# Variants of a minibinder against the Abh1 dioxygenase domain

The target was the Fe2OG dioxygenase domain of the *Schizosaccharomyces pombe* tRNA demethylase Abh1.

Target sequence: KAEAAIVNFYSPGDTLSAHIDESEEDLTLPLISLSMGLDCIYLIGTESRSEKPSALRLHSGDVVIMTGTSRKAFHAVPKIIPNSTPNYLLTGNKAWDGWISRKRVNFNVRQVR

Starting binder sequence: MTLIEKLIMGKADEPKTQEQLIQLLQAIFDAIEKEFAEARRTGRRKKSVIVPFDGVTFRVNVPPE

Modelled complex:
Amino acid sequence: KAEAAIVNFYSPGDTLSAHIDESEEDLTLPLISLSMGLDCIYLIGTESRSEKPSALRLHSGDVVIMTGTSRKAFHAVPKIIPNSTPNYLLTGNKAWDGWISRKRVNFNVRQVR
Amino acid sequence: MTLIEKLIMGKADEPKTQEQLIQLLQAIFDAIEKEFAEARRTGRRKKSVIVPFDGVTFRVNVPPE
Repeated sequence: KAEAAIVNFYSPGDTLSAHIDESEEDLTLPLISLSMGLDCIYLIGTESRSEKPSALRLHSGDVVIMTGTSRKAFHAVPKIIPNSTPNYLLTGNKAWDGWISRKRVNFNVRQVR
Repeated sequence: MTLIEKLIMGKADEPKTQEQLIQLLQAIFDAIEKEFAEARRTGRRKKSVIVPFDGVTFRVNVPPE
């Protein structure tokens, strides 16, 4: 029971505005963010709102690790990309395929001290 | 090696790691469908469900049906 994770779901049309993950008890611990399902556009900035952020397209299996100064950087998810689900997630089961093809699934994993 | 450790080491594209990811996502999907069925029976919906997988406890925030 060394690790705990929170799982959230996003669909096309959802956005996550610029923010810092400012839970006061975990700013010194790394945050591991795993993306599965639909791709997204991910913006990561600096500690200054006035600087241009970097943009990434995150795909299924991509991991973002936020430690040190990056733990305090602003980030946002302005877009979930429809129709970007990788084929290996699709099994032919109608209920599953219908569900997973409409979701970006985000896992925020934290180590328990 | 746990699934999370494999992902940190950059192994997400390996077929065995992809199989574990699919198993995790299927376990999550099954738990959500079970919660929807239970909510229809009881009239109450939980905000989250717990899914243990590979030594990690996943708290799954239940999406809209």

None of these binders was made or assayed; all structures and binding effects are computed predictions.

## Helix 2 and the strand pairing

Introducing I32M and V60L gave no predicted change in binding, so the starting design remained the baseline. In binder helix 2, Met32 lay against target Phe9 as isoleucine had, and in strand 2, Leu60 kept valine's contacts with target Val7 and Phe9. This surface appeared to tolerate modest exchanges among nonpolar side chains.

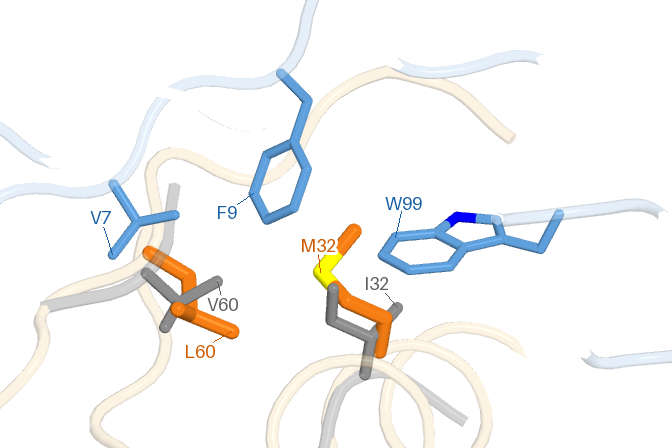
V60L and I32M near target Val7, Phe9 and Trp99, with old side chains in gray, new ones in orange and target residues in blue. Dashes in these pictures mark polar contacts in a single prediction; the text goes by what most predictions agree on, which may be fewer bonds.

For the binder carrying Q26F and G55H, predicted association was slightly disfavored relative to the baseline. Phe26 in helix 2 kept glutamine's contact with target Trp96 and added Thr91. Binder loop residue Gly55 had only grazed target Ala2 and Glu3, whereas histidine packed on both and hydrogen-bonded to Glu3 and the Lys1 backbone. Contacts lost elsewhere, with target Leu34, Gly61 and Tyr88, may have offset these gains.

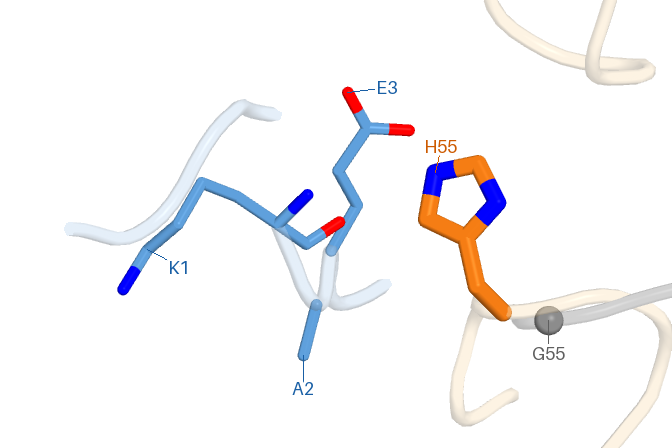
G55H beside target Lys1, Ala2 and Glu3.

The I22Y and N61K variant, modelled with the target, appeared to be a far weaker binder. In helix 2, Tyr22 met target Thr91 in place of Tyr88. In strand 2, Lys61 kept the backbone bond to target Val7 and touched Ile6, but lost asparagine's hydrogen bond to Asn8. Either the bulky ring or the missing bond could have been responsible.

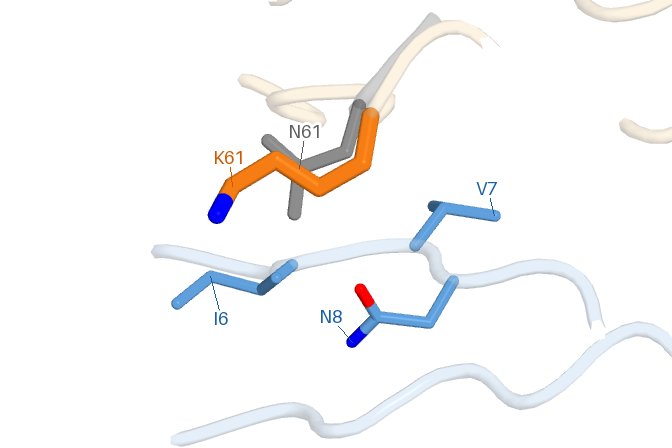
N61K with target Ile6, Val7 and Asn8.

## Around target Tyr88, Trp96 and Phe107

The net prediction for Q18W was poorer binding. Tryptophan in helix 2 rested on target Tyr88, as glutamine had, but binder Ile22 shifted from that tyrosine to Leu89, and binder Leu25 lost target Met36. The large ring may have disturbed the seating of the helix.

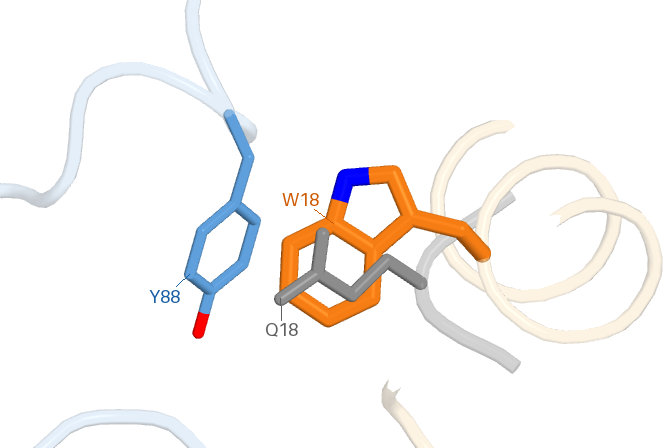
Q18W against target Tyr88.

Were the binder to take on F29L and P63T, the expected result would be a large loss of binding. Phe29 in helix 2 had contacted target Ala95, Trp96 and Trp99, and loop residue Pro63 had rested on target Phe9. The variant could not be placed reliably, so its contacts were unknown. Reduced nonpolar packing was a plausible cause, although the two changes could not be separated.

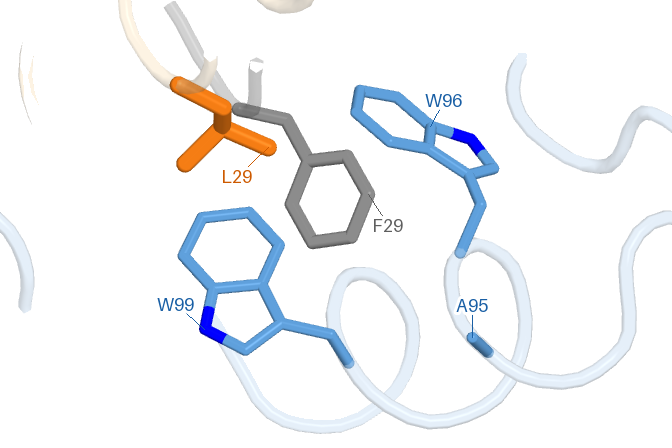
F29L with target Ala95, Trp96 and Trp99.

With Q18Y, computed association was less favorable than for the baseline. Tyrosine preserved the contact with target Tyr88, but binder Ile22 again lost its own. Both aromatic replacements thus seemed to occupy Tyr88 at the expense of the next helical turn.

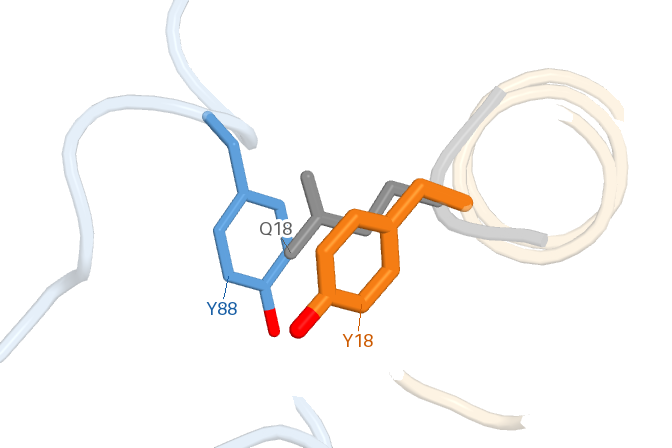
Q18Y against target Tyr88.

In the model, the F58K variant was a far weaker binder. Phe58 in strand 2 had packed against target Ala5, Val7 and Phe107, and with lysine no dependable bound arrangement emerged. Burying a charge among nonpolar groups is costly, which, along with removal of the ring, probably explained the result.

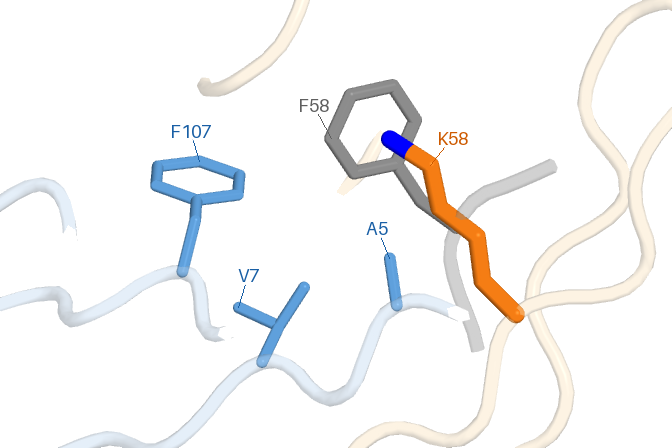
F58K with target Ala5, Val7 and Phe107.

## The first half of helix 2 and strand 2

For I22V with R59I, the prediction was improved binding, and this variant became the baseline. Val22 retained isoleucine's contact with target Tyr88 and added Leu89, while binder Ile32 gained target Trp99. Ile59 made the same backbone bonds to target Ala5 and Val7 as arginine. The smaller valine may have let the helix settle, and β-branched isoleucine generally suits strands, but neither change was tested alone.

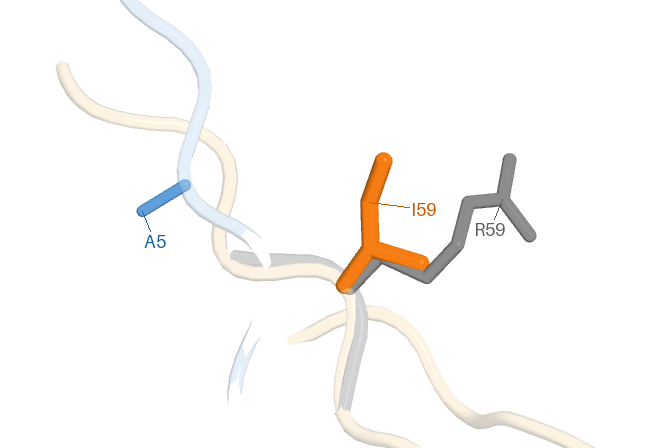
R59I beside target Ala5.

Adding Q18V and L25V resulted in a predicted loss of binding. Val18 still touched target Tyr88. In the middle of helix 2, Val25 kept leucine's contacts with target Met36, Trp96 and Phe107 but no longer reached Val105, and binder Val22 lost target Leu89. Valine may have underfilled the pocket at position 25, though Q18V could also have contributed.

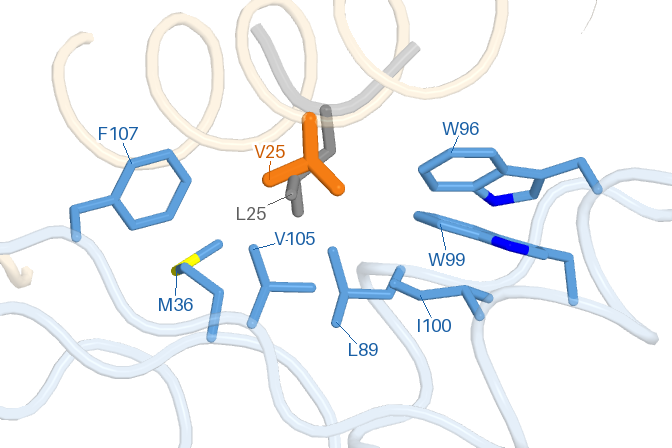
L25V among target residues including Met36, Trp96, Val105 and Phe107.

For the binder carrying Q26F, V56I and T57I, modelled association was on par with the baseline, which was retained. Phe26 lay on target Trp96 as glutamine had. In strand 2, Ile56 kept target Ala4 and added Glu3, while Ile57 preserved the backbone bonds to target Glu3 and Ala5. Such bonds need no particular side chain, which may explain the tolerance at position 57.

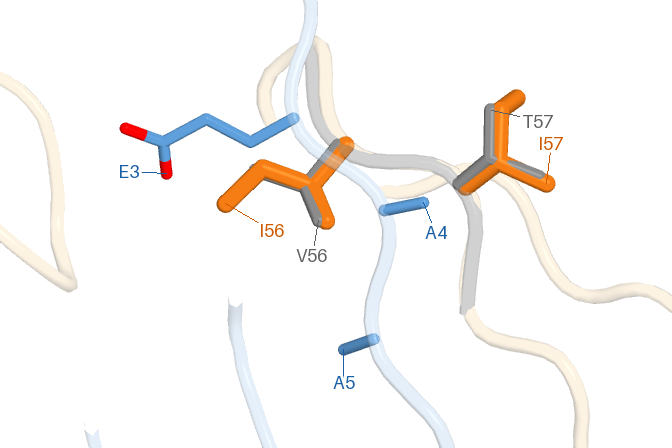
V56I and T57I along target Glu3, Ala4 and Ala5.

Modelled in the complex, the L21I variant appeared to be a stronger binder and became the baseline. Leu21 in helix 2 had contacted target Met36, whereas isoleucine reached both Met36 and Tyr88. Target Met36 also exchanged binder Leu25 for Leu7 as a partner. Branching closer to the backbone seemingly fitted this site better without adding volume.

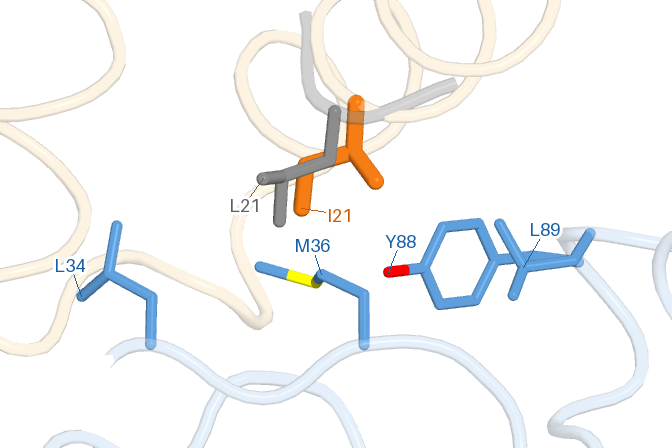
L21I with target Leu34, Met36, Tyr88 and Leu89.

## The surface around target Phe9 and Trp99

Taken together, I28M, F29Y and E33M slightly improved predicted binding, and all three helix 2 changes were carried forward. Met28 kept isoleucine's contacts with target Val7, Phe9 and Phe107. Tyr29 stayed on target Trp96 and Trp99 but left Ala95. Glu33 had lacked a steady partner, whereas Met33 packed on target Trp99. That added nonpolar contact may have helped, although its share was not isolated.

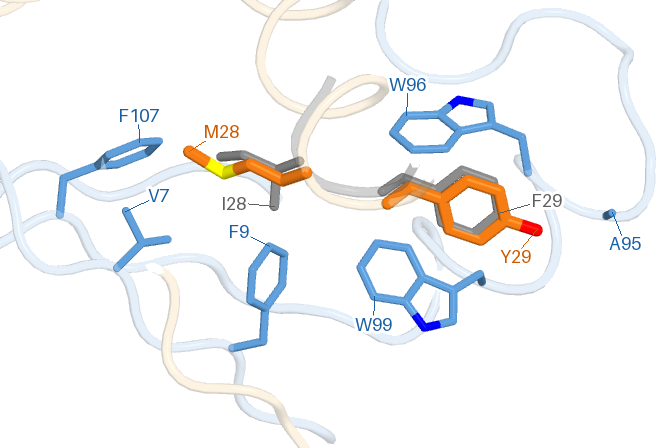
I28M and F29Y with target Val7, Phe9, Ala95, Trp96, Trp99 and Phe107.

Were this baseline to take on M28Y and Y29F, a loss of binding would be expected. Tyr28 touched the same target residues as methionine, and the restored Phe29 regained target Ala95. However, binder Leu24 and Phe58 both lost target Phe107, and binder Met33 lost target Trp99. Since earlier baselines had accommodated Phe29, crowding by Tyr28 was the likelier, though unproven, cause.

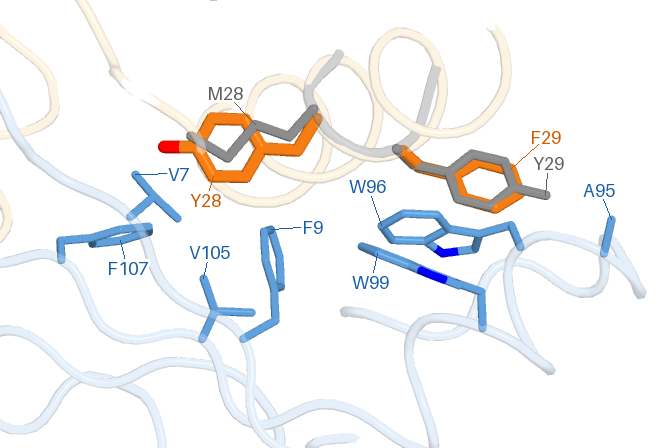
M28Y and Y29F among target residues including Val7, Phe9, Trp96, Trp99 and Phe107.

## Strand 2 and the two helices

With N61H, predicted association matched that of the baseline, and asparagine was kept. Histidine maintained both the backbone bond to target Val7 and the hydrogen bond to Asn8. It also packed against target Ile6 and Asn8 without evident benefit, suggesting that it simply filled the same polar role.

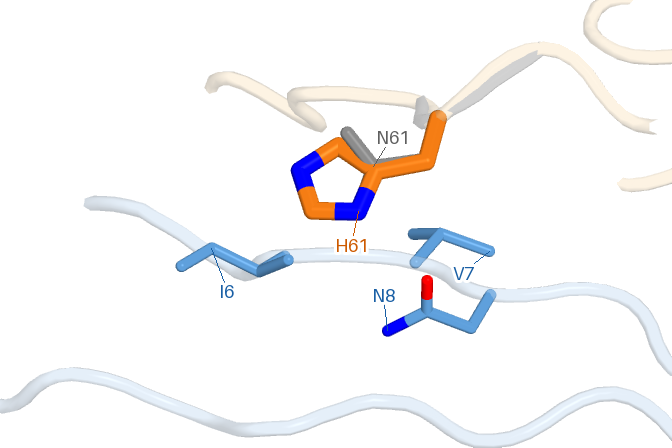
N61H with target Ile6, Val7 and Asn8.

The modelled I4L, D13K and Q26L variant seemed no different as a binder and was not adopted. Leu4 in helix 1 stayed on target Val109, and Leu26 stayed on target Trp96. Binder loop position 13 made no persistent contact with either charge. A new salt bridge between binder Glu5 and target Lys1 brought no apparent net gain.

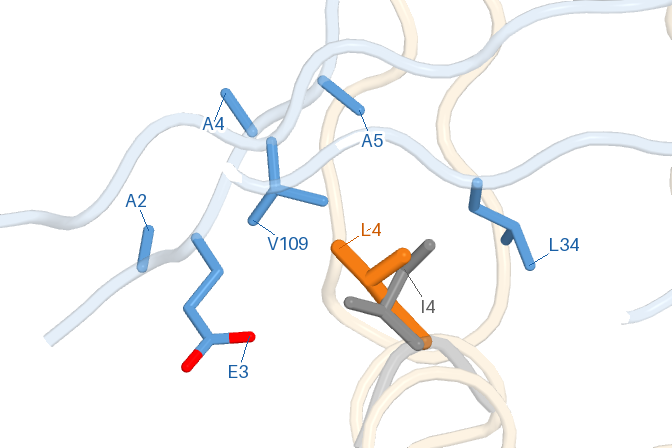
I4L with nearby target residues, including Leu34 and Val109.

The overall prediction for I21Q, Y29M and I32W was far poorer binding. Gln21 kept target Met36 and Tyr88 and added hydrogen bonds to Ser60 and Tyr88. Met29 still met target Trp96 and Trp99, and Trp32 added target Lys103 to Phe9 and Trp99. Binder Val22 lost target Tyr88, and binder Met33 lost target Trp99, but the contacts alone did not explain so large a drop. Partial burial of a polar amide, removal of the ring at 29 or excess bulk at 32 could each have contributed.

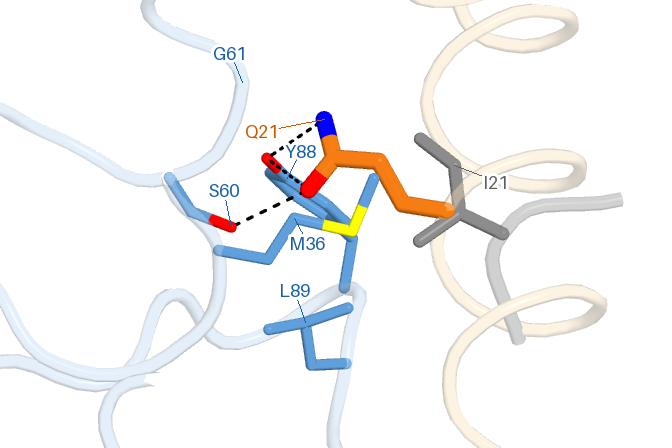
I21Q with target Met36, Ser60, Gly61, Tyr88 and Leu89.

## The complete interface

The best design carried L21I, I22V, I28M, F29Y, E33M and R59I. Its interface was modelled with confidence, and its predicted binding was far better than that of the starting design.

Final binder sequence: MTLIEKLIMGKADEPKTQEQIVQLLQAMYDAIMKEFAEARRTGRRKKSVIVPFDGVTFIVNVPPE

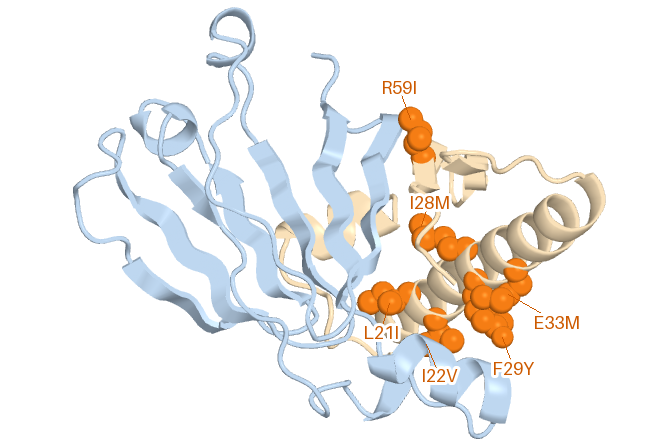
The final complex, with the target in pale blue, the binder in pale orange and side chains that differ from the start as orange spheres.

The predictions favored a largely nonpolar helical face beside a strand paired with the target's backbone from Glu3 to Val7. On binder helix 2, the clearest preference was for Ile21 against target Met36 and Tyr88. Evidence from combined changes supported a small valine at 22, leucine at 25 to reach target Val105, and a nonaromatic hydrophobic residue at 28 and 32. It also supported an aromatic ring at 29 against target Trp96 and Trp99, with methionine at 33 alongside. On the binder strand, the favored pattern was Phe58 against target Ala5, Val7 and Phe107, aliphatic residues at 59 and 60, and a side chain at 61 able to hydrogen-bond to target Asn8.

Binder positions 4, 13, 26, 56 and 57 appeared comparatively permissive. The predictions argued against aromatic rings at 18 and lysine at 58 and, less certainly, against a polar residue at 21 or bulky rings at 22, 28 and 32. In general, they favored side chains that fitted the target's nonpolar surface while leaving most of the neighboring packing intact.